# Reshaping a minibinder against Legionella pteridine reductase

The surface covered by this minibinder was made largely of loops, mixing aromatic and aliphatic side chains with exposed backbone and several lysines and arginines. It belonged to pteridine reductase from Legionella.

Target sequence: MQSDNKIALVTGGAKRVGRSIVEKLAQNGYDVVINHHASDEQSQEVKQLVEQFGRRCLVVKADIQSPQAVHDMFLAIQQYFGRIDLLVNSASLYVSHSFPCDDFQPLYDSFGVAVYGSLYCANEAAKIMLPQGNGAIINIIDLFAFYPCKNMMFHGISKAALASLTQYLAVELGPTIRVNAIAPGPVLPPEQYSAERQIKSAERTLLKRWGKPEDVANAVLYLAEAEYVTGDIIFVDGGSHINIVEH

Starting binder: SAIEEIMELGKRAHNTDDDDEMYALLDQAHDIVDEMKENGDDEDDVDEAEELVYATVKLVQLN

Modelled complex:
Amino acid sequence: MQSDNKIALVTGGAKRVGRSIVEKLAQNGYDVVINHHASDEQSQEVKQLVEQFGRRCLVVKADIQSPQAVHDMFLAIQQYFGRIDLLVNSASLYVSHSFPCDDFQPLYDSFGVAVYGSLYCANEAAKIMLPQGNGAIINIIDLFAFYPCKNMMFHGISKAALASLTQYLAVELGPTIRVNAIAPGPVLPPEQYSAERQIKSAERTLLKRWGKPEDVANAVLYLAEAEYVTGDIIFVDGGSHINIVEH
Amino acid sequence: SAIEEIMELGKRAHNTDDDDEMYALLDQAHDIVDEMKENGDDEDDVDEAEELVYATVKLVQLN
Repeated sequence: MQSDNKIALVTGGAKRVGRSIVEKLAQNGYDVVINHHASDEQSQEVKQLVEQFGRRCLVVKADIQSPQAVHDMFLAIQQYFGRIDLLVNSASLYVSHSFPCDDFQPLYDSFGVAVYGSLYCANEAAKIMLPQGNGAIINIIDLFAFYPCKNMMFHGISKAALASLTQYLAVELGPTIRVNAIAPGPVLPPEQYSAERQIKSAERTLLKRWGKPEDVANAVLYLAEAEYVTGDIIFVDGGSHINIVEH
Repeated sequence: SAIEEIMELGKRAHNTDDDDEMYALLDQAHDIVDEMKENGDDEDDVDEAEELVYATVKLVQLN
């Protein structure tokens, strides 16, 4: 009996939203590759959880800003699994800054991970997916790609570039590979928030509540299997991006 | 400045592997805004800091 397990790579899959994506995929028939840069302990914890669901898990430490590190990661995936069905580009860096600024390193860092790293991963994934005759790529972007926020310009424009890259990849890699994006809103409420603070921050959404990381993970699963959806962006934000009163 | 302090707290919150520490750092960012309000700081400065804290909380949720 040949295994029917699908193989997913999740970049930045060791914690927070990326971890929830890994967990949801493992619960839904995926063997998982977790990429991380500096989350050794967390990645091993998530690996154990994936294995408790009865799935195989490969953990790969790699800085996706390096095309050589990405290439070596995909060689390891090919050797271990022999295929890849889903790439989720979820890795992100925190960047904030004043503007005008004296230092553009945060700009280069944000583009290096969100744009170049996602592109390098998509390029290597496509080399495997095209001969397979199937594949899906999902890019985790941000509302700030379209709805500017002070002090987040470099992050915002890198996520806007990733949104555009999503569409270009969909054109380039269709019909074989579908490529979509998810723009998350507020989905990880701080647990120490008072009831008053949670209510106040939730008013930024039309649904008047925070989402959960699982809401993003559910959208990943939908897009992974939605055979007539490509080149699209799904907002998972409780309607926050169109809440005129808060903007 | 308050803005610089909030940005530093967000960077630490993003980089920590300890969820309790992450939440404590984000609470400290909110405390800065609360202190600005108690001190009677300029309303526009308070609004800017509050928007930054909200944006920081959202950004930290990404890996």

The binder had three helices and was mutated in successive variants, each compared with the reference, the best design up to that point. All structures and binding effects described here were computed, not measured. Mutated positions always belong to the binder, and the residues they contact belong to the target.

## D17S, T56L and L62S

The combination of D17S, T56L and L62S was predicted to give a worse binder. No reliable pose emerged. In the reference, loop residue D17 formed a salt bridge with K15, while on helix 3, T56 rested against Y94 and L62 grazed I140 and P184. Any of the changes could have been responsible.

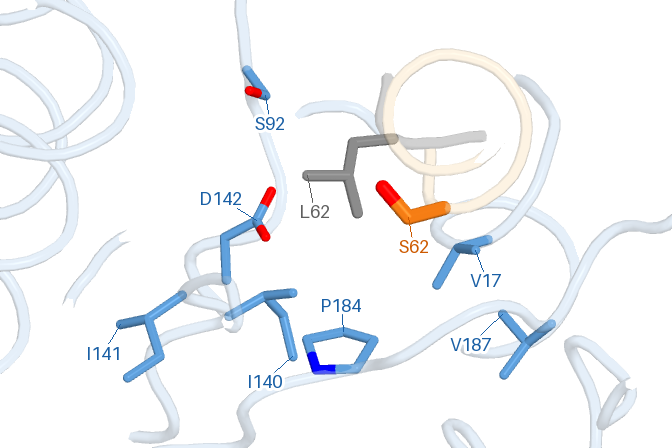
L62S, laid onto the reference pose near target V17, I140 and P184, with the old side chain gray, the new one orange and target residues blue. Each close-up shows one of several predicted models, with close polar atoms joined by dashes; the text counts only contacts that most of the models share.

## M7Q, D17N and L59I

With M7Q, D17N and L59I, the binder was predicted to grip the target far better. On helix 1, Q7 hydrogen-bonded to S96, where methionine had only packed. N17 traded the salt bridge for hydrogen bonds to K15, S39, Q42 and the A38 backbone. On helix 3, I59 kept leucine's contacts with Y94, M152 and H155 and added F144. The credit could not be divided, and all three mutations entered the reference.

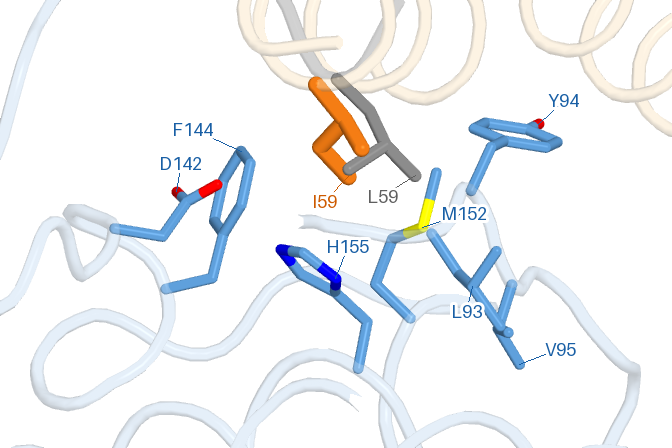
L59I among target Y94, F144, M152 and H155.

## L62M

Next came L62M, which enhanced predicted binding. Leucine had packed against P184; methionine also reached V17 and I140, and its backbone hydrogen-bonded to those of V17 and G18. The flexible, unbranched side chain probably fitted this hydrophobic recess better. M62 was carried forward.

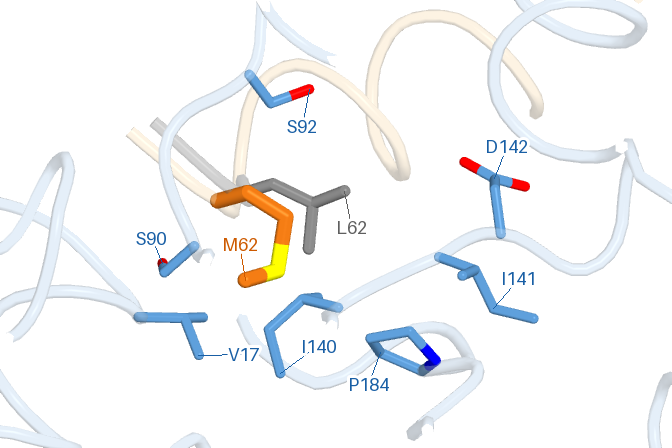
L62M near target V17, I140 and P184.

## Q61N

In the calculations, Q61N appeared to compromise binding. Near the end of helix 3, glutamine had hydrogen-bonded to the backbone of V17, G185, V187 and L188. Asparagine kept only the L188 contacts, suggesting that an amide one methylene shorter could not span the site.

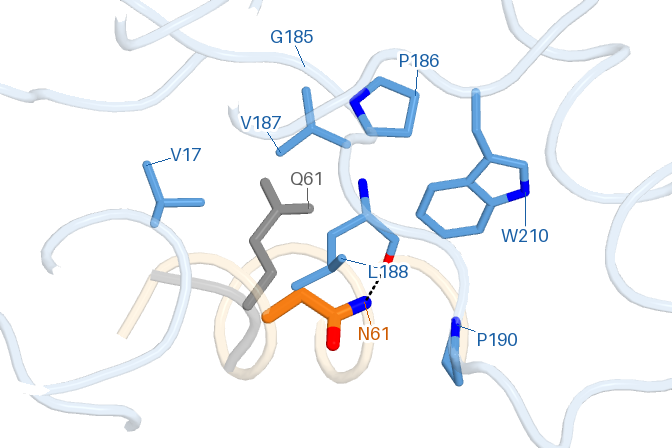
Q61N beside target V17, G185, V187 and L188.

## A13Q

With A13Q in place, the modelled binder fell far short of the reference. Its pose was uncertain. A13, on helix 1, had bonded to R16 through its backbone, which glutamine could also do, so the contacts did not explain the loss.

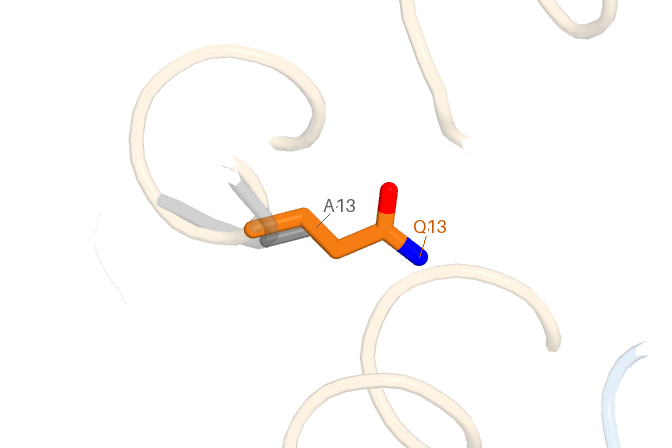
A13Q laid onto the reference pose, with no target residue close enough to draw.

## D20Q, E48D and K58P

Together, D20Q, E48D and K58P probably made a far worse binder, according to the model. No pose could be trusted. D20 had sat near the like-charged E191, while E48 and K58 had formed salt bridges with K150 and D142, respectively. Proline within helix 3 was a plausible culprit, since it breaks helical hydrogen bonding, but it was not tested alone.

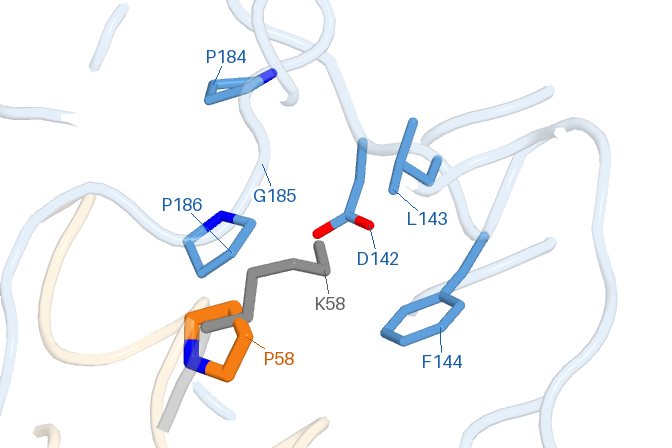
K58P laid onto the reference pose near target D142, F144 and G185.

## D20S and L52K

Carrying D20S and L52K, the binder had a far weaker predicted grip. Again the pose was unresolved. Serine removed a charge near E191, but lysine introduced one on helix 3, where leucine had lightly brushed Y94 and M152. That partly hydrophobic setting may have disfavored it.

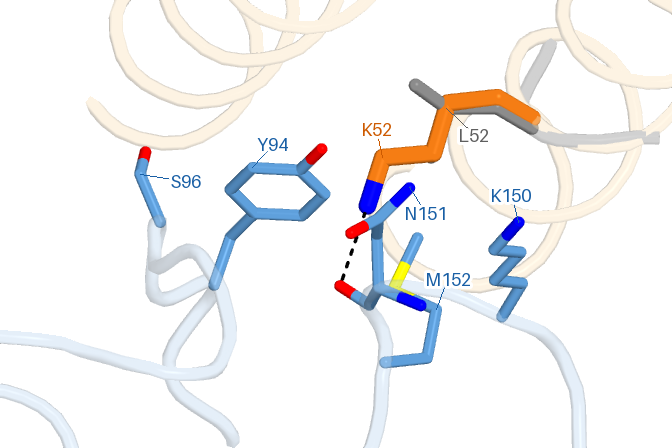
L52K near target Y94, N151 and M152.

## Y54H and Q61N

This variant paired Y54H with Q61N, and computed binding was greatly diminished. On helix 3, histidine kept tyrosine's packing against R204 and added a hydrogen bond, while N61 again lost most of glutamine's bonds. The drop exceeded that of Q61N alone, suggesting that histidine carried its own cost here.

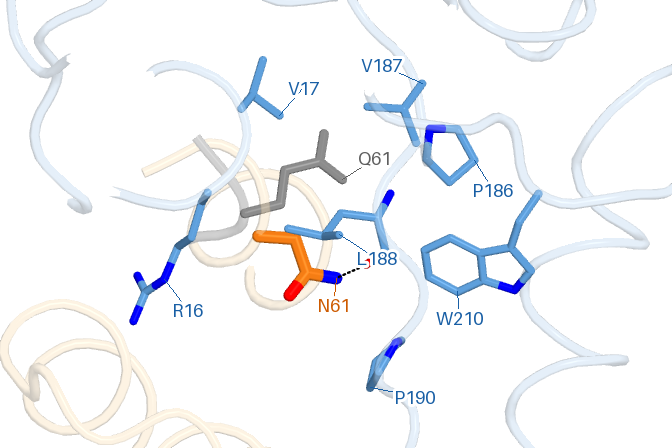
Q61N near target V17, V187 and L188.

## Q7E and I59V

Q7E with I59V appeared to weaken modelled binding sharply. E7 added hydrogen bonds to N151 and the H97 backbone, and V59 kept isoleucine's partners. These contacts gave no clear explanation, although the smaller valine may have filled its pocket less snugly.

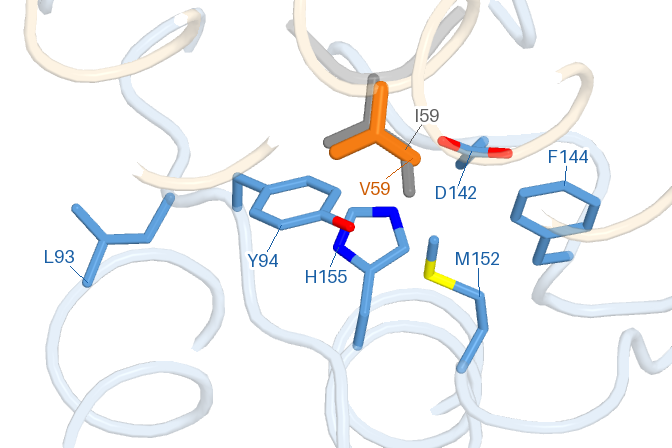
I59V among target Y94, F144, M152 and H155.

## H14Y, N17D and T56L

Once H14Y, N17D and T56L were installed, the binder was predicted to perform far below the reference. At the end of helix 1, Y14 still packed on L93 and Y94, but its backbone bond to R16 disappeared. D17 regained the K15 salt bridge while losing the bonds to A38 and S39. L56 reached M152 but could not keep threonine's hydrogen bond to Y94.

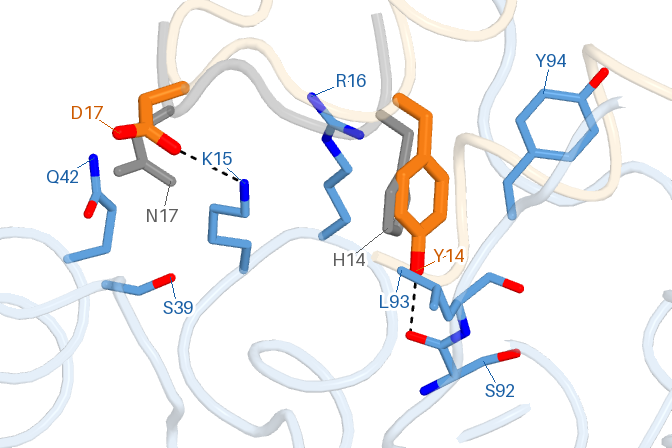
H14Y and N17D near target K15, R16, S39 and Y94.

## H14Q and E51D

The computed verdict on H14Q and E51D was a much worse binder. Q14 lost histidine's bonds to R16 and S92, gaining one to the Y94 backbone. D51, on helix 3, preserved the R204 salt bridge. The binder's M62 also lost its hold on I140 and its backbone bonds, hinting at a shifted fit.

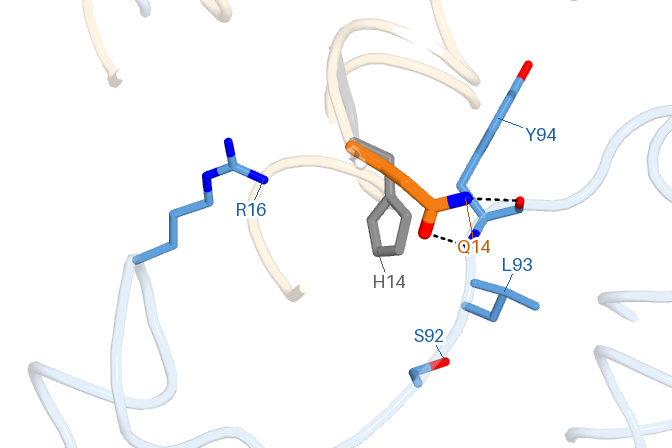
H14Q beside target R16, S92, L93 and Y94.

## G10D, L52K and A55S

With G10D, L52K and A55S, the binder was expected to hold the target far less well. It had no dependable pose. G10, on helix 1, had just skimmed Y94, L52 had lain near M152, and A55 had packed against F144 and M152. Each mutation put a polar group beside hydrophobic surface, a likely penalty.

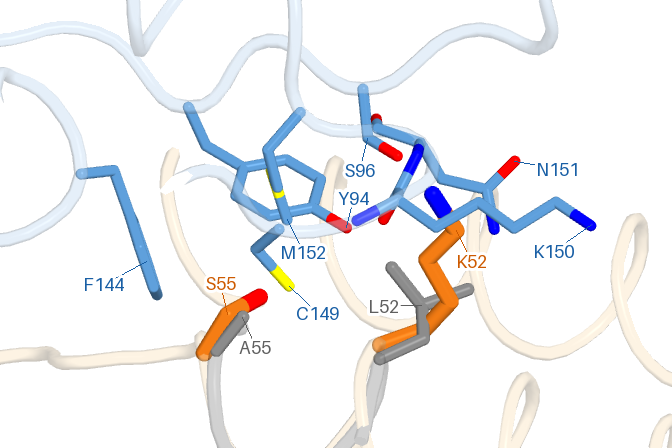
A55S and L52K laid onto the reference pose near target Y94, F144 and M152.

## I3E and E51V

I3E and E51V were examined together, and predicted binding fell steeply. E3, early in helix 1, made new hydrogen bonds to S98 and N151, whereas valine abolished the salt bridge from position 51 to R204. The lost charge pair may have mattered more than the added bonds.

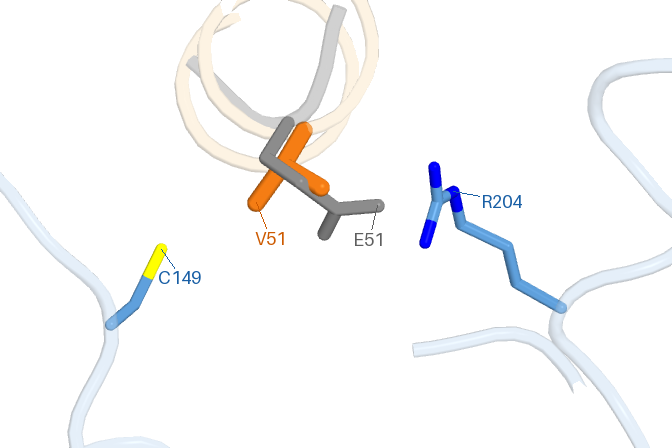
E51V near target C149 and R204.

## H14Y, L52S and Q61L

By computation, H14Y, L52S and Q61L severely compromised binding. Y14 again lacked the R16 bond, and S52 made little contact. L61 still packed against L188 but had no amide to offer the target's backbone, so hydrophobic contact seemed a poor substitute.

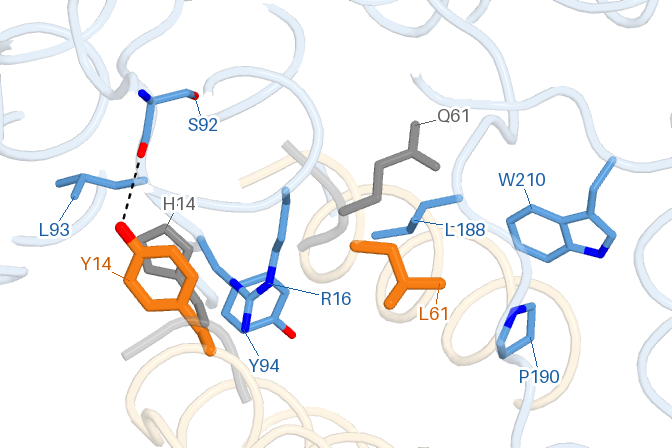
Q61L and H14Y near target R16, Y94 and L188.

## I59F

With I59F in place, the binder trailed the reference badly in the predictions. Phenylalanine kept Y94 and H155 but exchanged F144 and M152 for S92 and L93. The ring was probably too bulky to sit where isoleucine had.

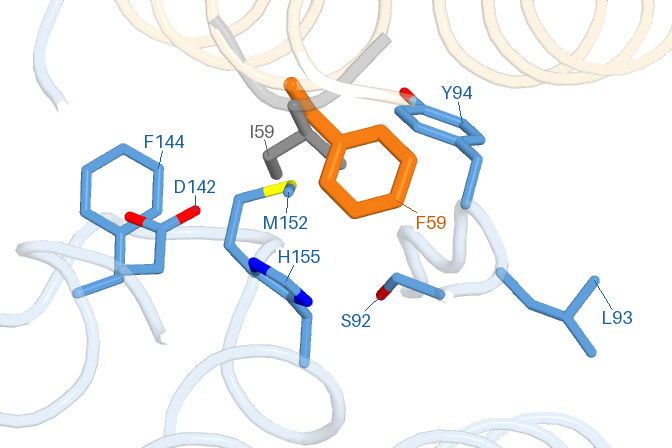
I59F among target S92, L93, Y94, F144 and M152.

## K11R, T16I and Q61F

The set of K11R, T16I and Q61F yielded a worse predicted binder. R11, on helix 1, packed more closely against Y94, while loop residue I16 lost threonine's backbone bond to K15. F61 packed against L188 and P189 but gave up glutamine's hydrogen bonds, a plausible source of the decline.

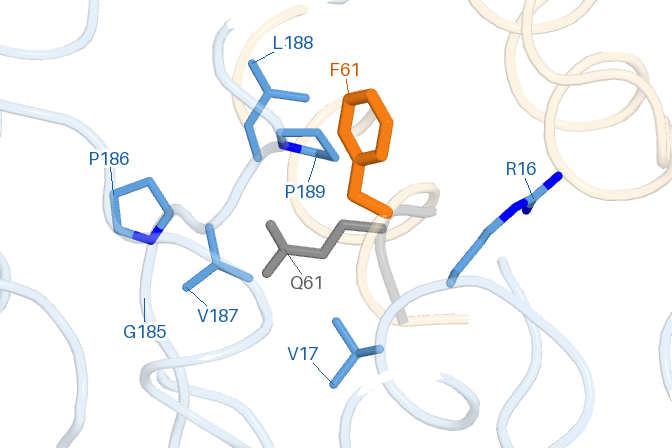
Q61F near target V17, L188 and P189.

## Y23F and K58V

With Y23F and K58V, the modelled binder gripped the target better. On helix 2, F23 kept P190 and Q192 and exchanged E191 for L188. V58 surrendered the D142 salt bridge but retained F144 and G185 and added P186, while the binder's Y54 newly packed against L143 and F144. Improved hydrophobic packing may have outweighed the lost charge pair. Both mutations joined the reference.

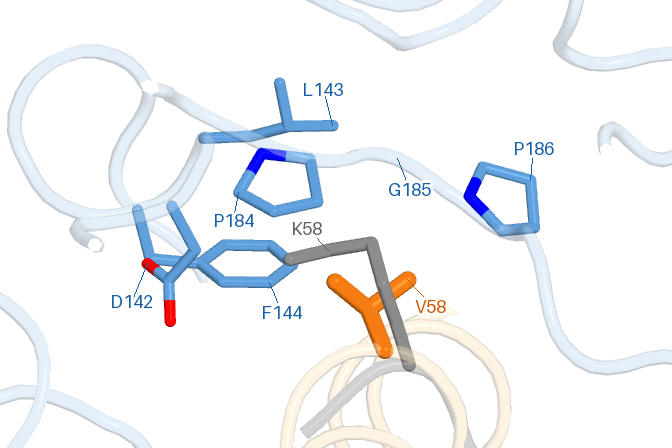
K58V near target D142, F144, G185 and P186.

## K37Y

Finally, K37Y left predicted binding essentially unchanged. Tyrosine removed a helix 2 charge near the like-charged K200 but found no lasting partner, suggesting that the repulsion mattered little. The mutation was not kept.

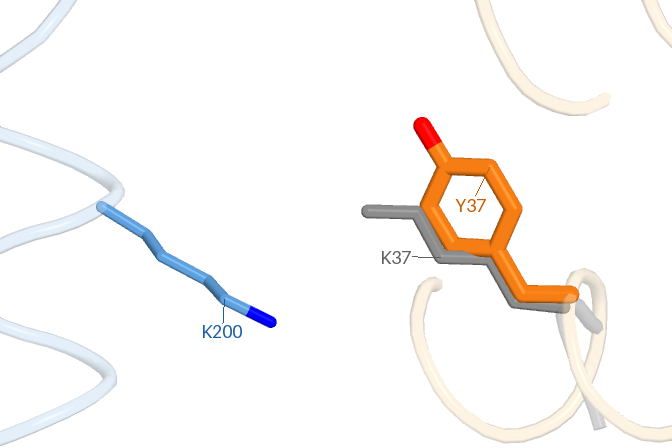
K37Y near target K200.

## The resulting design

The best design carried M7Q, D17N, Y23F, K58V, L59I and L62M. It was predicted to bind far better than the starting design, with a confidently modelled interface.

Final binder: SAIEEIQELGKRAHNTNDDDEMFALLDQAHDIVDEMKENGDDEDDVDEAEELVYATVVIVQMN

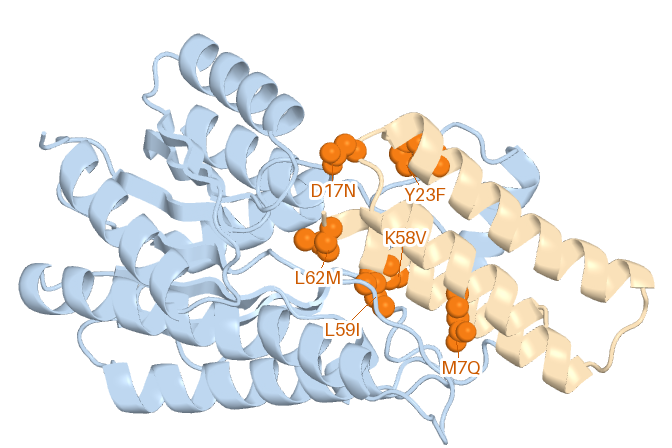
The final complex, with the target pale blue, the binder pale orange and the changed side chains as orange spheres.

## What this target wants

The predictions favored a binder anchored by helix 3, with modestly sized hydrophobic residues at A55, V58 and I59 against the target's F144, M152 and neighboring residues, and an aromatic Y54 alongside. Single mutations gave the clearest evidence: isoleucine over phenylalanine at 59, methionine over leucine at 62, and glutamine over asparagine at 61, where the longer amide reached the target's loop backbone.

Around this core, the favored design offered hydrogen bonds from Q7, H14, N17 and T56, packed F23 against the target's L188 and P190, and faced target R197 and R204 with acidic D27, D31, D34 and E51. These preferences were less certain, because the positions were changed only in groups or not at all.

The predictions argued against glutamine at 13 and, more tentatively, against replacing H14, putting polar residues at 52 or 55, or placing proline in helix 3. Extra hydrogen bonds or salt bridges did not by themselves ensure better predicted binding.